Side-chain requirements of a nanobody against a rhodanese domain

A binder at this site must make use of a surface that water already solvates well. The target, a rhodanese domain-containing protein from an Acidobacteriota bacterium, presents loops rich in aspartate, threonine and proline, bordered by a helix and by strand residues. Covering such polar groups costs hydration, which the binder must repay through hydrogen bonds, charge pairing or close packing.

The target sequence is: MPEIRQLSASEAAALIESDPTIERVDVRTEQEREIAAIAGFRLLDRKYHDQLRLLDRDTPIVFQCHHGIRSQHAAEYFRQQGFTTLYNLHGGIDAWSLVVDPSVPRY

The starting nanobody (VHH) is: QVQLVESGGGLVQAGGSLRLSCTASGRTSSIYGMAWFRQAPGKEREFLATVRWSSGRTYYMDSVKGRFTISRDKGKNTVYLQMDSLKPEDTAVYYCTALDRTNPVGPYWGQGTQVTVSS

Modelled complex:
């Protein structure tokens, strides 16, 4: 069973730089996204969920929420769907704001 | 560890073609893709193209789409970059990378191969 790898904010930034085509999935709510968002992450709405299900199973995906909990659960769901290259942003957008991009508001 | 050896660079006239190769060796079982980057003097490293190792699916930056073709040979652990219709602005050191699902902190880089396009 493929492992879901935990990424620090610094590691996530490095991974995205190394593979700019990685799928970047925001599993928060629309309301949370209005407050703050990481550039390049897309809200997991129904349309995006349907698009993701059609991708090759080796597609790398990073999941992001506020603190890393909801996104871990989303990653587990996609693992059950057969995806093999899954990452969770440990500490979520909160850690990203502190470590990678201070212009991203905390809340 | 993964070792990467790039080859195929050289001097070519504008409008010409080159084919770059990059062979990965070492612990390659968790590689999910390979990619090409380039770096011109005084510029930041630029992503160009990637190929997913299992599916063969490819992705390109707009600046090279239609002119460059990435491909792979899984049996040889080798990725290629076919570069056609070369322009002077394509002059750079070209690097390949191996994208390893278990090592997200950084890709492995070789020393690169120089491509110089003269007018």
């Amino acid at each position: 069973m493929p492992e879901i790898r935990q990424l620090s904010a610094s590691e996530a930034a490095a991974l995205i730089e190394s593979d700019p085509t990685i799928e970047r999935v925001d599993v928060r709510t629309e309301q949370e996204r209005e407050i703050a968002a990481i550039a390049g992450f897309r809200l997991l709405d129904r349309k995006y969920h349907d698009q993701l299900r059609l991708l090759d199973r080796d597609t790398p995906i990073v999941f992001q929420c506020h603190h890393g909990i909801r996104s871990q659960h989303a990653a587990e769901y996609f693992r059950q769907q057969g995806f093999t290259t899954l990452y969770n942003l440990h500490g979520g957008i909160d850690a990203w704001s502190l470590v990678v991009d201070p212009s991203v508001p905390r809340y | 560890q993964v070792q990467l050896v790039e080859s195929g660079g050289g001097l070519v006239q504008a409008g010409g073609s080159l084919r770059l190769s990059c062979t990965a060796s070492g612990r390659t079982s968790s590689i999910y893709g390979m990619a090409w980057f380039r770096q011109a003097p005084g510029k930041e490293r630029e992503f160009l193209a990637t190929v997913r190792w299992s599916s063969g699916r490819t992705y390109y930056m707009d600046s090279v789409k239609g002119r460059f073709t990435i491909s792979r040979d899984k049996g040889k652990n080798t990725v290629y970059l076919q570069m056609d219709s070369l322009k002077p602005e394509d002059t750079a050191v070209y690097y390949c990378t191996a994208l390893d699902r278990t090592n997200p902190v950084g890709p492995y880089w070789g020393q690169g191969t120089q491509v110089t396009v003269s007018s």

Residues are numbered sequentially along each chain, not by an antibody scheme. All structures here are models, and all effects on binding are predicted from those modelled interfaces rather than measured.

At the outset, the binder's CDR2 faces the target loops carrying Asp19, Thr21, Asp56 and Asp58, while Tyr32 of CDR1 lies against target Asp19, Pro60 and Thr85. CDR3 runs along the target's helix and reaches its strand residues Arg5 and Tyr87. The framework residues Phe37 and Phe47 cover the target's Ser18, Pro20 and Thr21. Each round edits the running best, initially this starting design.

Round 1. With T50K/R52I, both in CDR2, the binder is predicted to bind about as tightly as the running best. Thr50 merely rests against target Thr21, whereas Lys50 hydrogen-bonds to it and forms a salt bridge with target Asp19. Arg52 had supplied those same polar interactions, along with contact to target Pro60, and Ile52 only leans on target Asp58. The positive charge has in effect moved between positions, so gain and loss may cancel. Neither edit is retained.

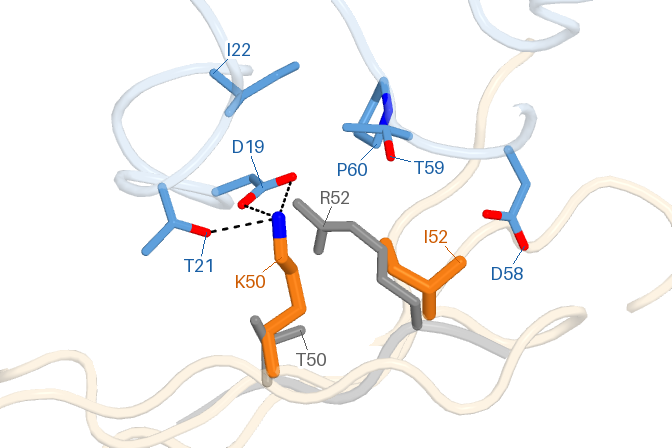
T50K/R52I near target Asp19, Thr21, Asp58 and Pro60, with old side chains in gray, new ones in orange and target residues in blue. Each close-up shows one of several predicted models, with close polar atoms joined by dashes; some don't hold up in repeat predictions, and the text doesn't count them.

Round 2. The modelled interface after S55F is plausibly more stable. Ser55, in CDR2, hydrogen-bonds to target Asp56 and makes a backbone hydrogen bond with target Asp58. Phe55 gives these up and lies against both residues. Exposed hydrogen bonds often yield little because water offers equivalent ones, so the broader surface of a ring may be worth more here, even beside carboxylates. S55F joins the running best.

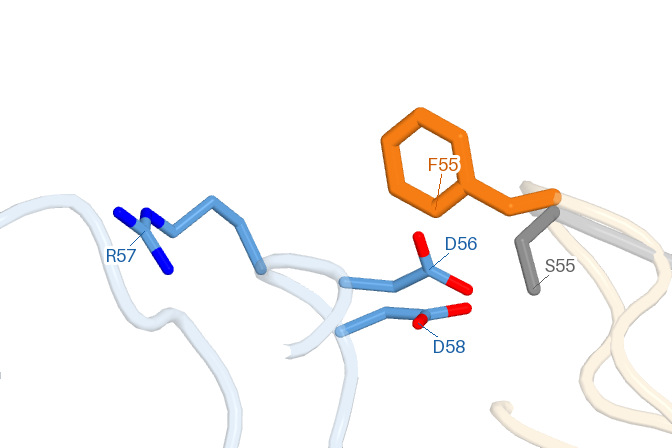
S55F beside target Asp56, Arg57 and Asp58.

Round 3. When T50R is put into the binder, predicted affinity rises. Arg50 preserves the threonine's contact with target Thr21 and adds a hydrogen bond to it. Elsewhere in the binder, Ser54 gains a hydrogen bond to target Asp58, Arg57 settles against Asp56 and Arg101 against Thr85, while Tyr32 eases away from Asp19. The long side chain seems to serve the Thr21 hydroxyl while leaving Asp19 to Arg52, although the surrounding adjustments may also contribute. The edit is carried forward.

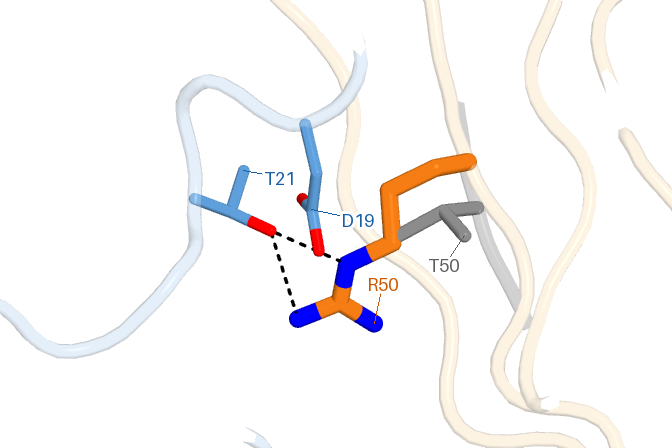
T50R with target Asp19 and Thr21.

Round 4. Predicted binding under R52K/F55I is severely impaired. Arg52 ties together target Asp19, Thr21 and Pro60, but Lys52 turns to the other acidic loop, pairing with target Asp56 and Asp58 and hydrogen-bonding to Thr59. Ile55 still touches Asp56, as the phenylalanine did, while the binder's Arg50, Arg57 and Pro104 each lose packing. Conserving charge evidently need not conserve partners, though the damage cannot be apportioned between the edits. Both are discarded.

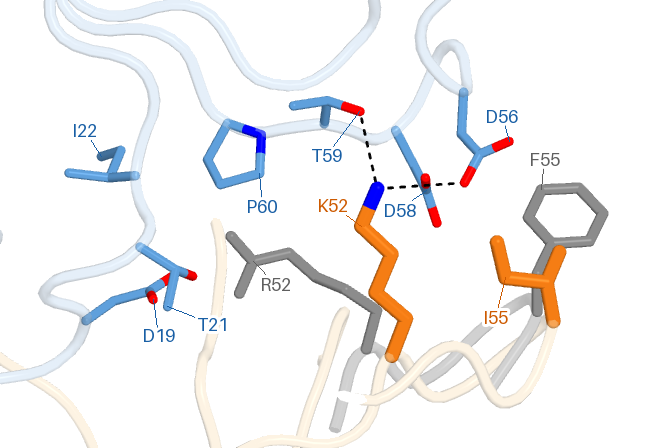
R52K/F55I among target Asp19, Thr21, Asp56, Asp58, Thr59 and Pro60.

Round 5. Against the running best, R101Q is predicted to give a poorer binder. Arg101, in CDR3, hydrogen-bonds to target Thr85 and makes backbone hydrogen bonds with target Arg5 and Tyr87. Gln101 keeps the Tyr87 bond and still touches Thr85, but the other bonds disappear. The binder's Pro104 also leaves Tyr87, while Pro107 gains contact with target Glu17. Arginine probably helps seat CDR3 against the strands, and it stays.

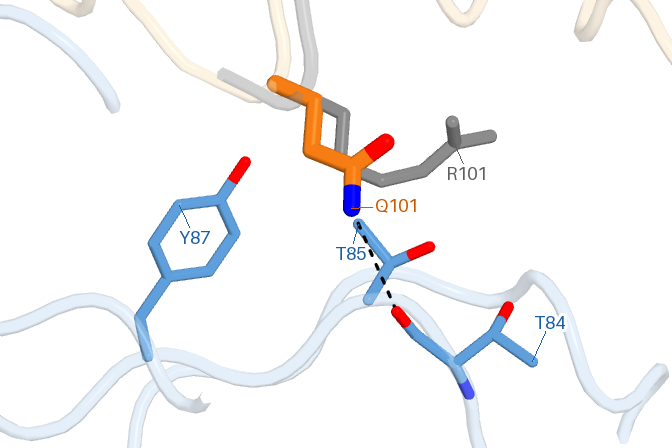
R101Q beside target Thr84, Thr85 and Tyr87.

Round 6. In the event of G106D, predicted affinity will probably stay put. Gly106, in CDR3, only grazes target Ala14, and Asp106 finds no lasting partner. A carboxylate left in solvent would neither gain an interaction nor pay for burial, which fits this indifference. Glycine is kept.

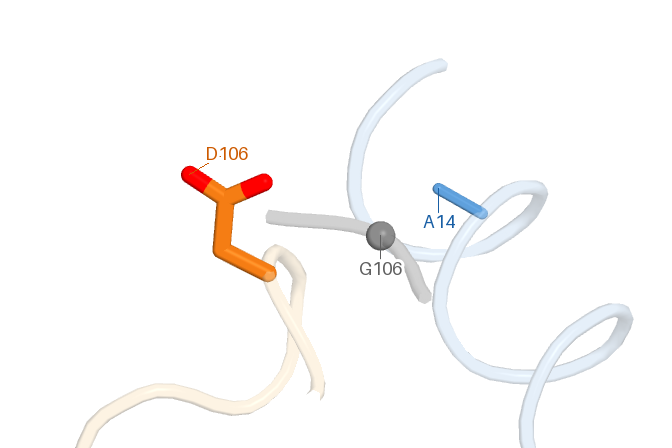
G106D near target Ala14.

Round 7. As for L99Y/P107T, both in CDR3, the edited binder is predicted to bind more tightly. Tyr99 covers target Ser18 and Asp19, as the leucine did, and adds a hydrogen bond to the Ser18 backbone. Thr107 retains little of the proline's contact with Ser18, and the binder's Tyr32 loses its hydrogen bond to Asp19. Backbone groups at the end of a helix often have bonding capacity to spare, making tyrosine an attractive explanation, but the edits are not tested apart. Both enter the running best.

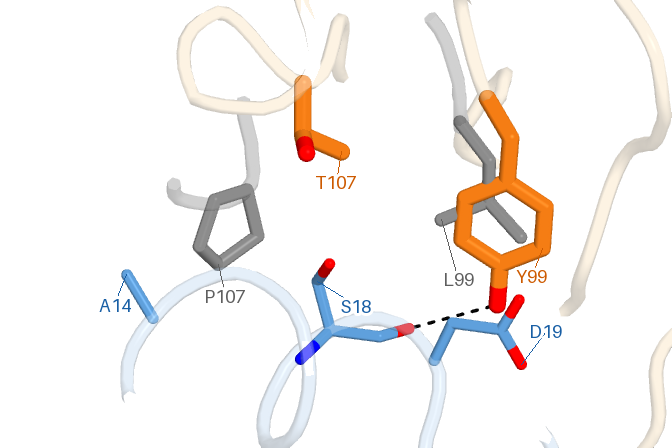
L99Y/P107T around target Ala14, Ser18 and Asp19.

Round 8. After F55S/Y99Q, the modelled interface is plausibly far less stable. Ser55 recovers its hydrogen bond to target Asp56. Gln99 bonds to target Asp19 but gives up the tyrosine's packing and its bond to the Ser18 backbone. The binder's Arg50 shifts toward Ser18 and Asp19, and framework Phe37 and Phe47 lose their hold on target Ser18, Pro20 and Thr21. The new polar contacts apparently cannot replace the lost aromatic packing. Reversing round 2 probably explains part of the decline, and neither edit is kept.

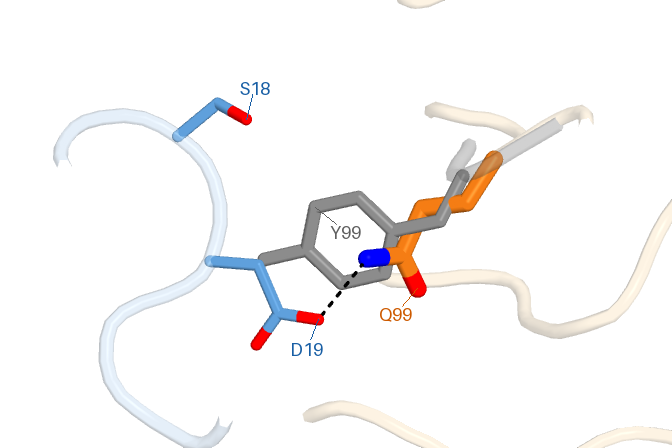
Y99Q with target Ser18 and Asp19.

Round 9. Putting Y59L/T107V into the binder lowers its predicted affinity. Leu59, in CDR2, touches target Thr21 as the tyrosine did, and Val107 meets target Ser18 more fully than the threonine. No contact is lost, so the contacts do not explain the decline. The running best is unchanged.

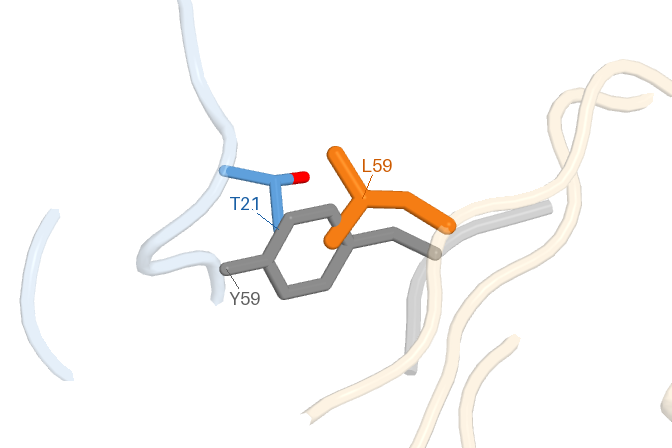
Y59L next to target Thr21.

Round 10. Under T102D, predicted binding is preserved. Thr102, in CDR3, rests against target Arg5, and Asp102 keeps that contact while adding a salt bridge. The charges are complementary, but an exposed ion pair may only just repay the water it displaces. The edit is not adopted.

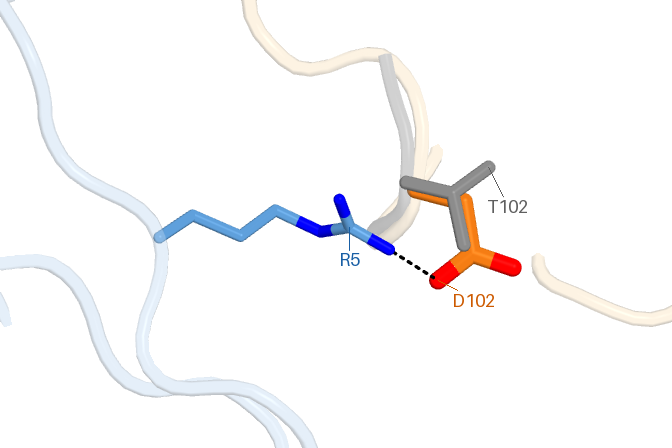
T102D facing target Arg5.

Round 11. Compared with the running best, Y59K is predicted to leave binding essentially unchanged. Lys59 lies against target Thr21 in place of the ring, presumably using its methylene chain. An aromatic residue thus seems unnecessary here, although this does not establish which edit was costly in round 9. Tyr59 remains.

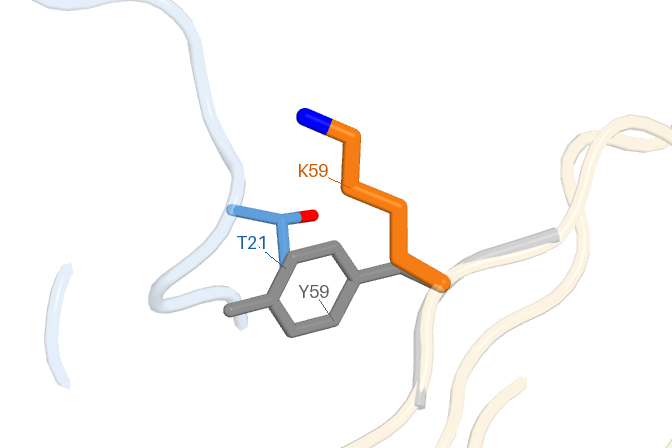
Y59K alongside target Thr21.

Round 12. With R50K, affinity is expected to decrease sharply. Lys50 keeps the hydrogen bond to target Thr21 but moves its packing to Asp19, with which it forms a salt bridge. The binder's Arg52 abandons both residues for target Asp56, Asp58 and Thr59, much as Lys52 did in round 4, and the binder's Arg57 loses its packing against Asp56. Lysine appears to compete with Arg52 for Asp19. This would also fit round 1, where Lys50 is tolerated with no cation at position 52 to displace. Arg50 is retained.

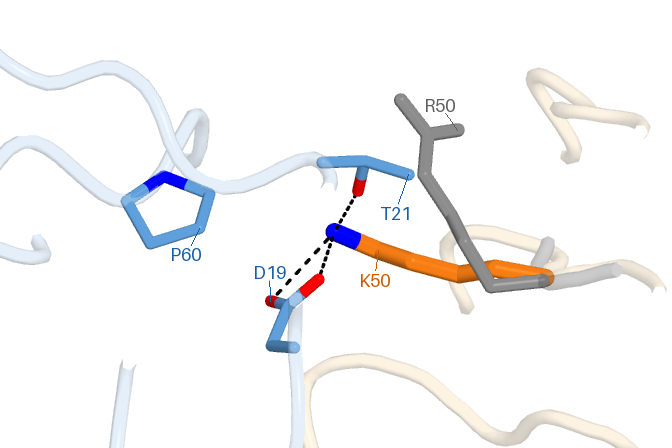
R50K near target Asp19, Thr21 and Pro60.

Round 13. In the case of R57Y, the binder is predicted to hold the target more loosely. The binder's Arg57, in CDR2, lies against target Asp56 and forms a salt bridge with it, whereas Tyr57 scarcely reaches that residue. Arg101 also loses its backbone hydrogen bond to target Arg5. Unlike position 55, this position seems to meet the aspartate better with a charge than with a ring, and arginine stays.

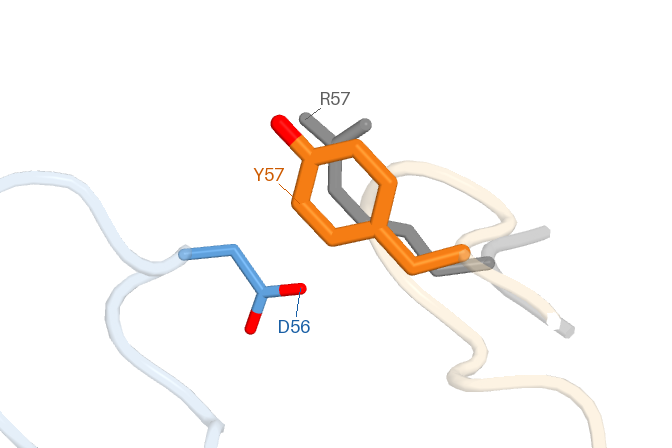
R57Y beside target Asp56.

Round 14. The modelled interface after Y32P is plausibly much less stable. Tyr32, in CDR1, lies across target Pro60 and Thr85, but with proline the complex cannot be placed reliably, so no new contacts can be described. Proline both removes the aromatic ring and constrains the backbone, and either could be responsible. The edit is dropped.

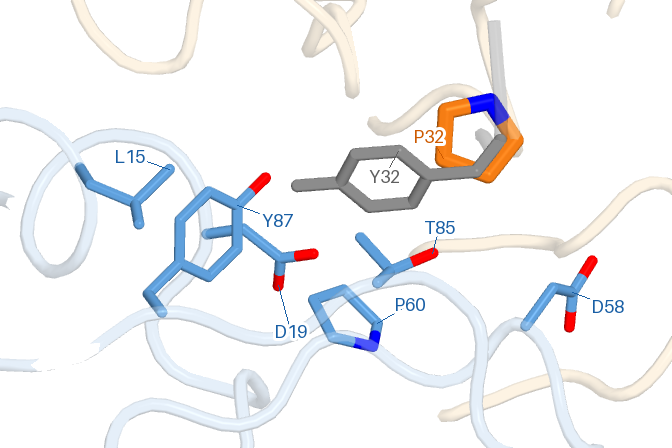
Y32P with target Asp19, Pro60, Thr85 and Tyr87.

Round 15. When Y99F/V105L is introduced into CDR3, predicted affinity falls. Phe99 still covers target Ser18 and Asp19 but lacks the hydroxyl to bond with the Ser18 backbone. Val105 sits against target Glu11, whereas Leu105 only brushes Glu11 and Leu15, and the neighbouring Pro104 loses contact with target Leu15 and Tyr87. The missing hydrogen bond, a poorer fit of the bulkier leucine, or both could account for the result. Neither edit is carried forward.

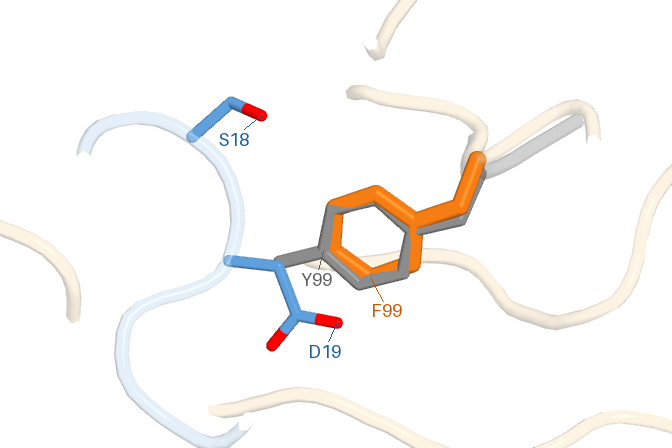
Y99F against target Ser18 and Asp19.

Round 16. Under Y32S/F55L, predicted binding is greatly impaired. The edits remove the rings that meet target Pro60 and Thr85 from CDR1 and target Asp56 from CDR2, and the model yields no dependable arrangement of the complex. Serine lacks proline's backbone constraint, so the resemblance to round 14 suggests that the Tyr32 side chain matters, although F55L may share responsibility. Both edits are set aside.

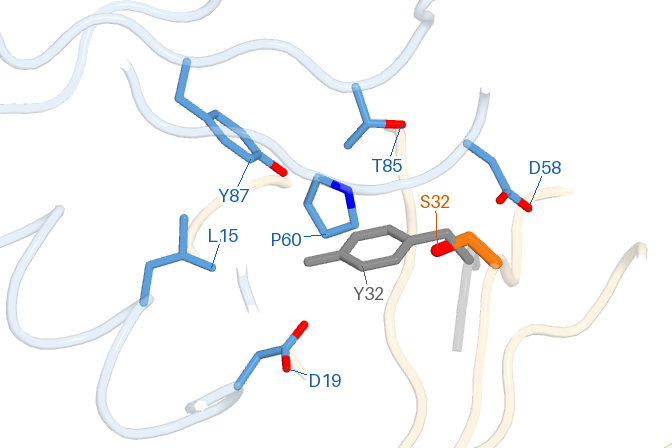
Y32S with target Asp19, Pro60, Thr85 and Tyr87.

The best design overall is the one reached in round 7, carrying T50R/S55F/L99Y/P107T. It is predicted to bind far better than the starting nanobody, and its interface is modelled with confidence.

Its sequence is: QVQLVESGGGLVQAGGSLRLSCTASGRTSSIYGMAWFRQAPGKEREFLARVRWSFGRTYYMDSVKGRFTISRDKGKNTVYLQMDSLKPEDTAVYYCTAYDRTNPVGTYWGQGTQVTVSS

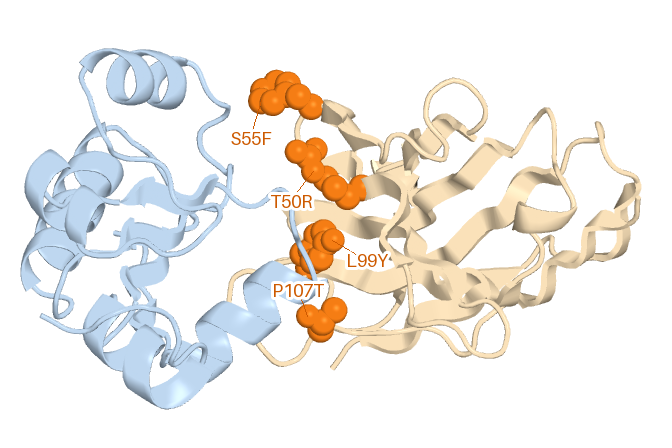
The whole final complex, with the target in pale blue, the binder in pale orange and the side chains that differ from the start as orange spheres.

For this target, the predictions favor a binder whose cations each have a distinct role. Arg50 serves target Thr21, Arg52 spans Asp19 and Thr21, Arg57 pairs with Asp56, and Arg101 holds CDR3 against Arg5, Thr85 and Tyr87. They also favor aromatic cover, with Tyr32 over target Pro60 and Thr85, Phe55 at Asp56, and framework Phe37 and Phe47 along Ser18 to Thr21. Tyrosine at binder position 99, able to bond to the Ser18 backbone, and the compact Val105 are preferred too, although that evidence comes from paired edits.

Binder positions 59, 102 and 106 each accept a charged residue without predicted benefit. The changes to avoid are removing the rings at positions 32, 55 and 99, and substituting lysine within the arginine pair at 50 and 52. Above all, the predictions favor keeping Arg52 on target Asp19 and Thr21 over adding salt bridges that draw it elsewhere.